Scientist: The surface our binder covers is a largely helical patch on a Pseudonocardia MmcQ/YjbR family DNA-binding protein, where alanines and a leucine lie among acidic side chains. The binder is a helical minibinder of 70 residues.

The target sequence is: MAVIEDVRPLGAGLERSYQVYVRGRLKFRVKQIVYVAFSLDESVMGFAFPKEERAALVASEPHKFQMPSASDMRFNWVHADLAALDPTEARELVVDAWRMVVPKKLCRAYNLTHPNGPG

The starting design is: SDEEEFEIIMGMFRILNRKYDRVQRRLASEGISDADREAALAREQGLLAQFQALYERYKDFLRRYRRRRQ

Predicted starting complex, target first:
């Protein structure tokens, strides 16, 4: 099962990414775009994901993934229960979310140095 | 509706296809180490098992859906 510490280093380690706390909740950003955010109790990870595919993701593994809050439904956003993920899976989700908010050349550079992903 | 269910199932296959394409690109990468190749092959086998499970889960629905649209 994954915990926030399995993914926290990526929030500062991915190119152009930094961490912030907003009202006690950890968020990962590139520029002004939040691409990962955690619930206050750190059990739920919200992450950038194409809204056109979100229903399929949730339906495929409803014990892992949940639709976002009503206010977030208009965004490319989905939730995961961290305890339902393994750490490798959680890291891959964070990197995929980061890919949505950086230029393609950074995605290609990342793939060259991480052929099997973040580990 | 049957149309909504079909579209969700197709989305599941599209998600698996993208994961599979990523693994294939890793396996085709120039200079991949033996350790990285072995990990990618294991990932590929897991994805093939997921494809089979998805097909088995929905095959009767998909056959009926396609027949009704012929």
């Amino acid at each position: 099962m994954a915990v926030i510490e399995d993914v926290r280093p990526l929030g500062a380690g991915l190119e152009r990414s930094y961490q912030v706390y907003v009202r006690g909740r950890l968020k990962f950003r590139v520029k002004q775009i939040v691409y990962v955010a955690f619930s206050l109790d750190e059990s739920v990870m919200g992450f950038a994901f194409p809204k056109e595919e979100r229903a399929a993701l949730v339906a495929s593994e409803p014990h892992k993934f949940q639709m976002p809050s009503a206010s977030d439904m208009r965004f490319n956003w989905v939730h995961a229960d961290l305890a339902a993920l393994d750490p490798t899976e959680a890291r891959e989700l964070v990197v995929d979310a980061w890919r949505m908010v950086v230029p393609k050349k950074l995605c290609r550079a990342y793939n060259l140095t991480h052929p099997n992903g973040p580990g | 509706s049957d149309e909504e269910e079909f579209e969700i199932i197709m989305g599941m296959f599209r998600i698996l296809n993208r994961k599979y394409d990523r693994v294939q690109r890793r396996l085709a990468s120039e200079g991949i180490s033996d350790a990285d190749r072995e990990a990618a092959l294991a990932r590929e086998q897991g994805l093939l098992a997921q494809f089979q499970a998805l097909y088995e889960r929905y095959k009767d629905f998909l056959r009926r859906y396609r027949r009704r649209r012929q």

How do they meet?

Colleague: On binder helix 1, M12 rests against target A59 and S60, and I15 against A56 and L57. Binder R18, R22 and R43 form salt bridges with target E53, D96 and E92, respectively. Nothing here is measured: all structures and effects come from computational prediction.

Scientist: Is the L54A candidate going to bind the target worse?

Colleague: No, it is predicted to bind far better, and it becomes the parent sequence, on which further substitutions are made. Neither residue at this helix 2 position keeps steady contact with the target, but the pose shifts. Binder I8 now meets target A55, L16 meets S60, and R26 trades packing against N116 for T88. The smaller side chain may help indirectly, by letting the binder settle differently.

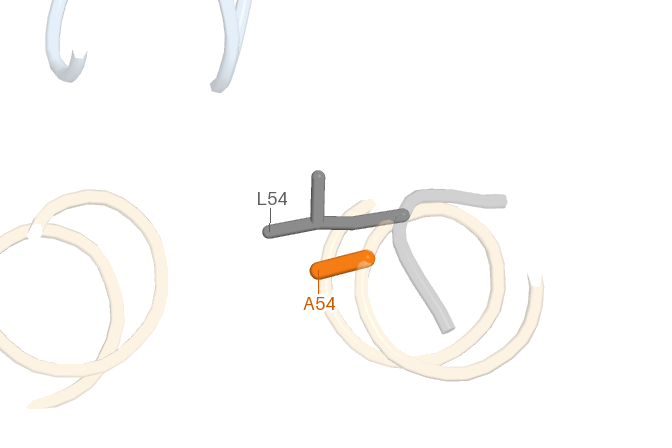
L54A, with the old binder laid onto the new pose, the old side chain gray and the new one orange; target residues, blue in close-ups, are too distant to appear here. Throughout, dashed lines are the polar contacts of just the one model drawn; a bond that most other predictions lack is treated as absent in the text.

Scientist: For E7R/K19R/R26E, which way does binding move?

Colleague: Upward in the prediction, so all three helix 1 substitutions enter the parent sequence. Binder R19 forms salt bridges with target E61 and E89 and lies against F65, all of which lysine only grazed, though it is also near the positive K64. Binder E26 hydrogen-bonds to target T88, but replaces a salt bridge to E92 with a like-charge approach. Position 7 has no steady contact either way. Since they arrive together, none can be given the credit.

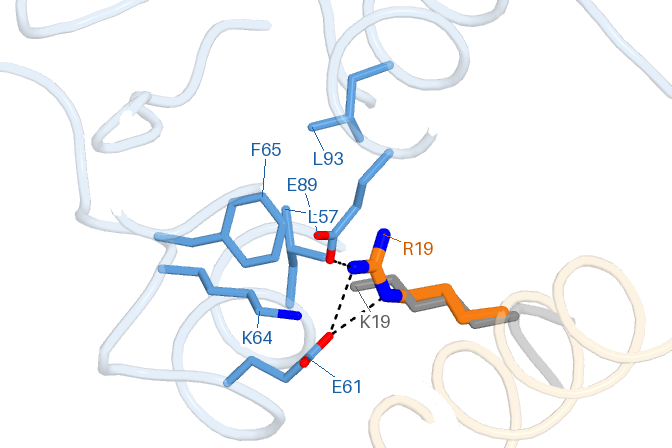
K19R beside target L57, E61, K64, F65, E89 and L93.

Scientist: What is the expected effect of D36G?

Colleague: Essentially none is expected, and the parent sequence stays. Binder D36, on helix 2, touched target N116 in the starting design, but has no steady contact in the parent sequence, and glycine makes none either.

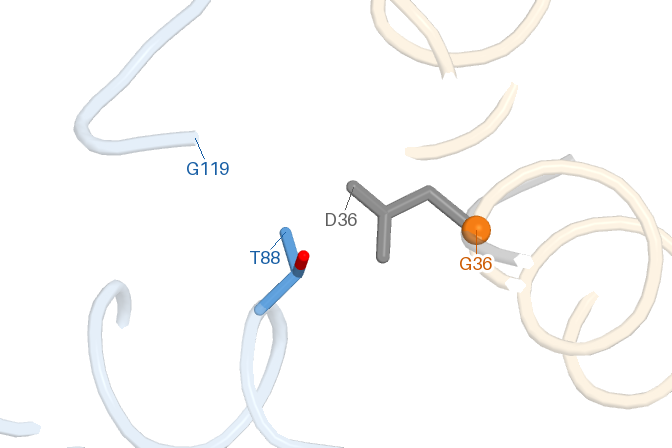
D36G with target T88 and G119.

Scientist: Will R43H bind worse?

Colleague: Yes, far worse by prediction, so arginine stays. From helix 2, binder R43 now forms a salt bridge with target D86 and leans on E89. Histidine keeps the E89 contact and hydrogen-bonds to target K64, but loses the bridge. A short, mostly neutral ring probably suits this acidic spot poorly.

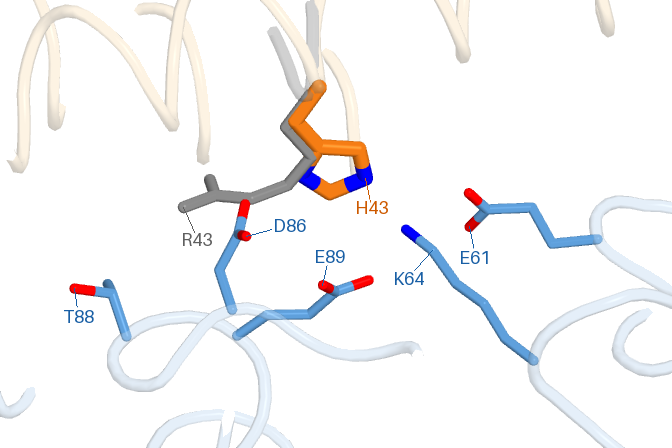
R43H among target E61, K64, D86, T88 and E89.

Scientist: In which direction does Q50A take binding?

Colleague: Upward: modelled binding improves, and this candidate becomes the parent sequence. The glutamine on binder helix 2 only brushes target S60, E61 and P62, and alanine still brushes the first two. No new contact explains the gain, though a small residue may fit more easily than a polar one without a firm partner.

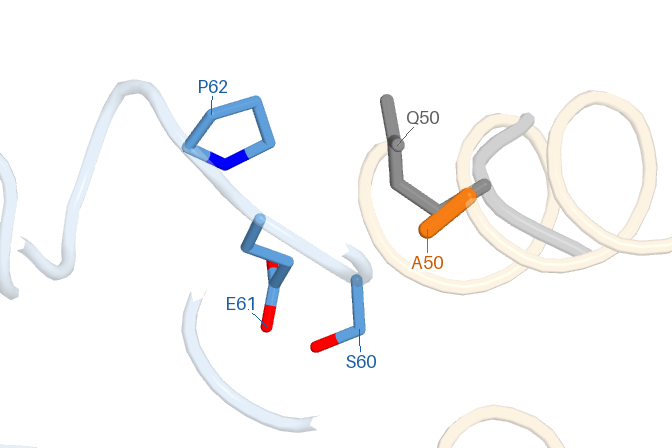
Q50A next to target S60, E61 and P62.

Scientist: What should I expect from R19K?

Colleague: About the same predicted binding, and the parent sequence keeps arginine. Lysine holds the salt bridge to target E61 while giving up the E89 bridge and F65 packing. Those extra contacts therefore look dispensable, which cautions against attributing the earlier triple substitution's gain to R19.

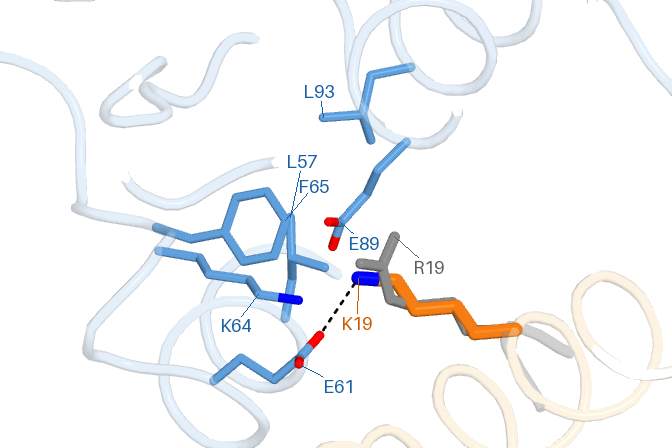
R19K with target residues including E61, F65 and E89.

Scientist: Is R19H/R43T/A50T going to bind worse?

Colleague: Yes, it is predicted to be far worse and is dropped. It has no reliable pose, so its contacts cannot be described. It removes the binder arginines that pair with target E61, E89 and D86, and enlarges position 50, but these effects cannot be separated.

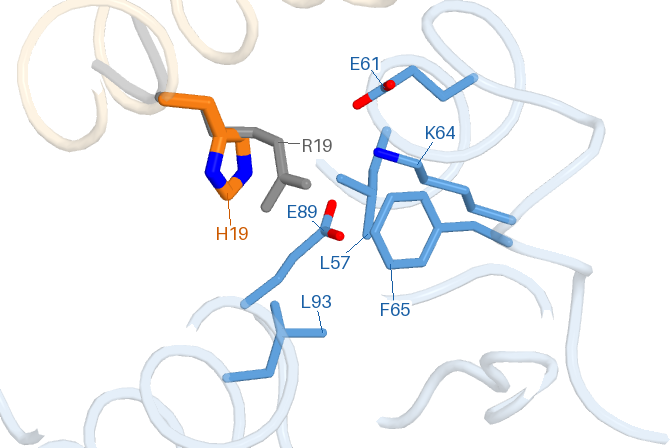
R19H, laid onto the earlier design's pose, near target E61, K64, F65 and E89.

Scientist: Which way does binding go with R22F?

Colleague: Neither way appreciably, as computed, so R22 remains. On binder helix 1, arginine pairs with target D96 but also sits near the positive R99. Phenylalanine lies against target T88 and E92 instead, and that packing may make up for the lost bridge.

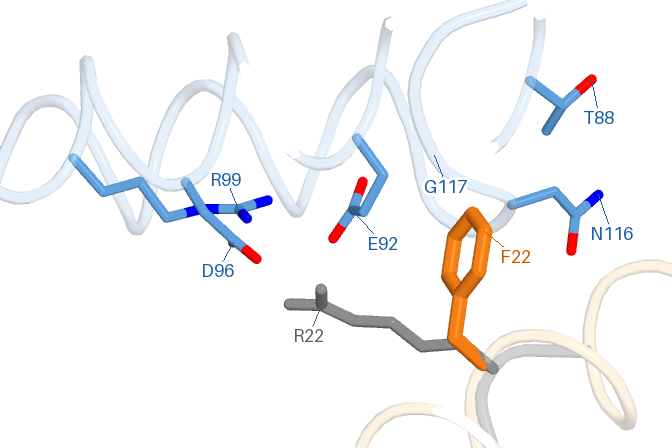
R22F with target residues including T88, E92, D96 and R99.

Scientist: And the expected effect of R22K?

Colleague: No real change is expected, and it is not adopted. Lysine keeps the bridge to target D96, remains near R99 and adds packing against E92. Binder R18 also gains a bridge to target E53, so more contacts need not mean a better candidate.

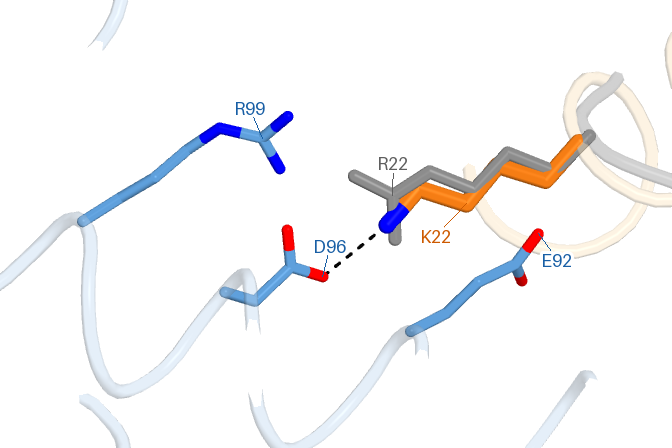
R22K beside target E92, D96 and R99.

Scientist: Does R18K bind worse?

Colleague: No, about equally in the prediction, leaving the parent sequence unchanged. Binder R18, on helix 1, only skims target F49 and E53. Lysine forms a salt bridge with target D96, which perhaps adds little because D96 already has a partner in binder R22.

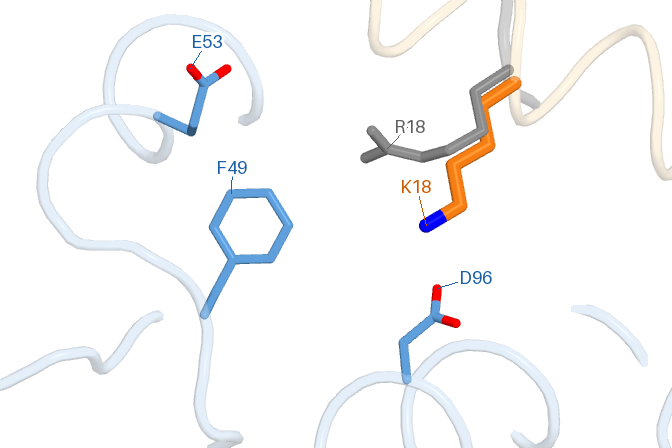
R18K with target F49, E53 and D96.

Scientist: What is the direction of any change with R43Q?

Colleague: Steeply downward for predicted binding, so it is rejected. Glutamine still touches target E89 but cannot form the salt bridge to D86. Binder A39 also loses its contact with D86, and binder E26 its hydrogen bond to target T88. Together with the histidine result, this suggests that position 43 needs a long, positively charged side chain.

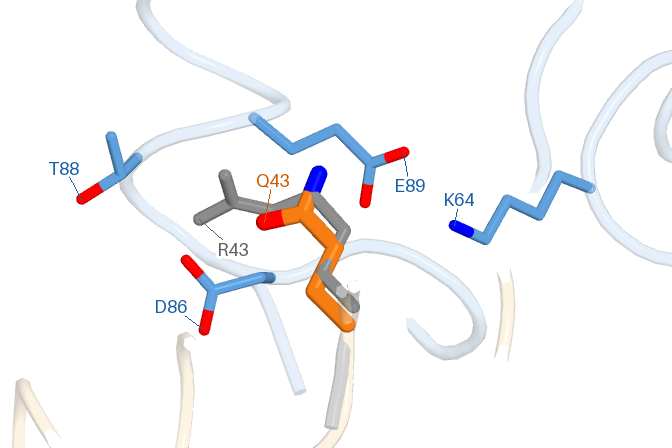
R43Q among target K64, D86, T88 and E89.

Scientist: Briefly, what is R18H expected to do?

Colleague: It is expected to leave binding much as it is, and is not kept. Histidine loses the faint contacts with target F49 and E53, again suggesting that binder position 18 contributes little.

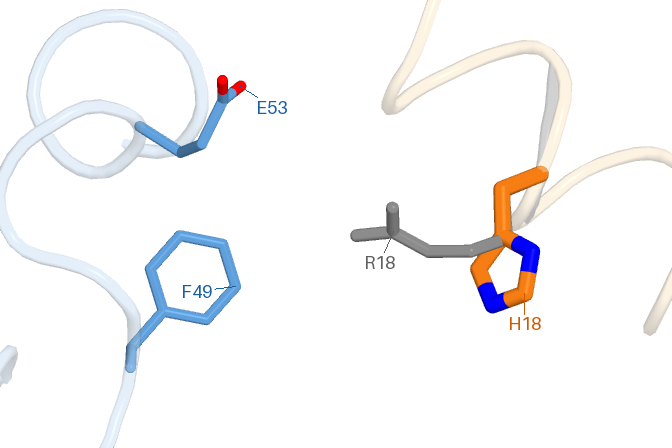
R18H near target F49 and E53.

Scientist: Will the I8A candidate bind worse?

Colleague: Yes, the prediction is far worse, and isoleucine stays. In the parent sequence, I8 on binder helix 1 rests on target A55. With alanine, no dependable pose emerges. A plausible reading is that the target's small alanine needs a bulky hydrophobic partner to reach and cover it.

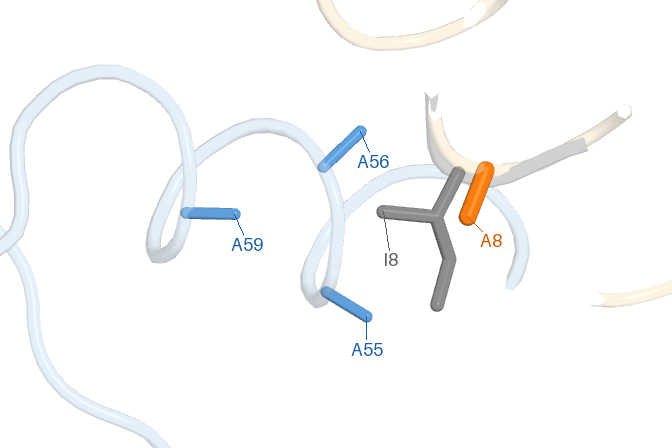
I8A, laid onto the earlier design's pose, with target A55, A56 and A59.

Scientist: Does R25Q move binding up or down?

Colleague: Computed binding stays about level, so the parent sequence stands. Binder R25, on helix 1, makes only glancing contact with target N116, and glutamine has no steady partner. There seems to be little to lose here.

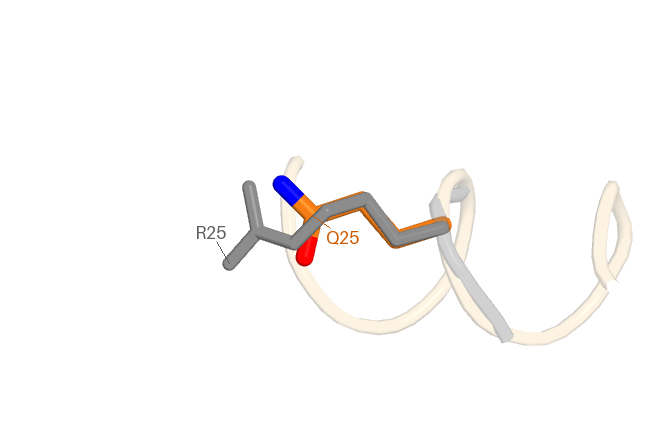
R25Q, with no target residue near enough to be drawn.

Scientist: What effect is expected from R19Q/E26R/A50V?

Colleague: It is expected to diminish binding and is set aside. Binder Q19 loses the bridges to target E61 and E89. Binder R26 regains one to target E92, and V50 presses against S60 and E61. Meanwhile binder R43 switches from target D86 to E61, close to the positive K64, and A39 leaves D86. Losing the charge at 19 or the hold on D86 could be responsible, but no substitution is isolated.

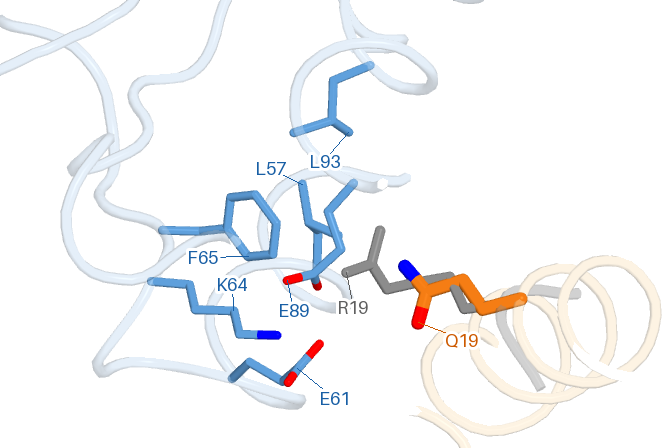
R19Q with target residues including L57, E61, K64 and E89.

Scientist: Is R19M/E26R/A54V going to bind worse?

Colleague: Yes, far worse as modelled, so it is not carried forward. Binder M19 merely grazes target L57 and E61, R26 bridges to E92 but leaves T88, and V54 brushes S60. The pose shifts, separating binder I8 from target A55, R14 from E53 and A39 from D86. Added bulk at 54 may undo the earlier repositioning, though the other substitutions could also contribute.

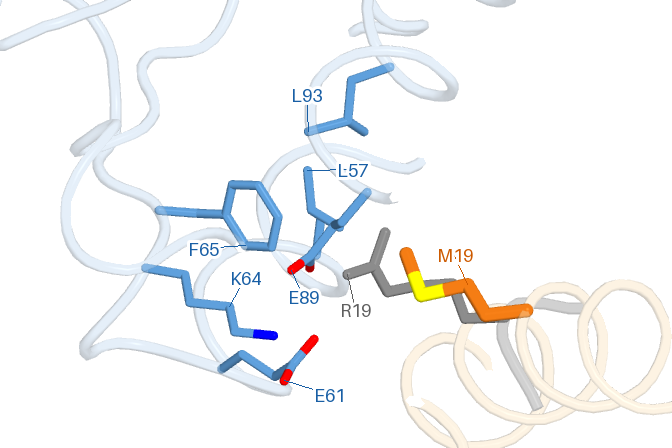
R19M with target residues including L57, E61, F65 and E89.

Scientist: Which design is best overall?

Colleague: The one carrying E7R/K19R/R26E/Q50A/L54A, which is predicted to bind far better than the start.

Its sequence is: SDEEEFRIIMGMFRILNRRYDRVQRELASEGISDADREAALAREQGLLAAFQAAYERYKDFLRRYRRRRQ

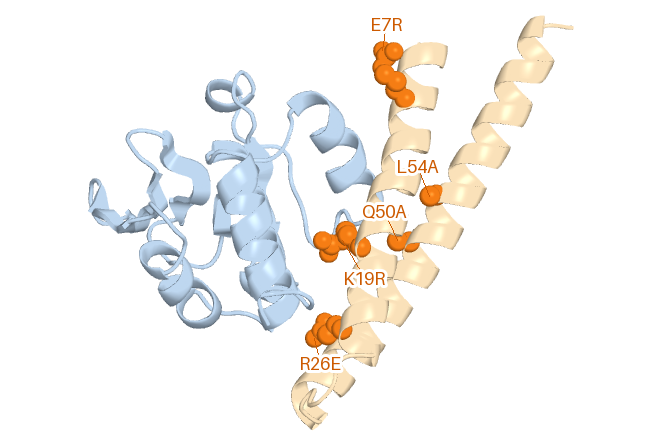
The final complex, with the target pale blue, the binder pale orange and side chains that differ from the start as orange spheres.

Scientist: What does this target want from a binder?

Colleague: The predictions favor a hydrophobic face on helix 1, with binder I8, M12, I15 and L16 covering the target from A55 to S60. Of these, only I8 is probed directly, and its bulk appears important. They also favor arginine at binder position 43, reaching target D86, and either arginine or lysine at 19, facing target E61, although the case against neutral residues at 19 rests on combined substitutions.

Alanine is favored at binder positions 50 and 54, despite little or no direct contact, while 18, 22, 25 and 36 tolerate the replacements tried. The predictions argue against trimming I8 to alanine, removing the positive charge at 43 and, less certainly, neutralizing 19 or putting bulk back at 50 and 54.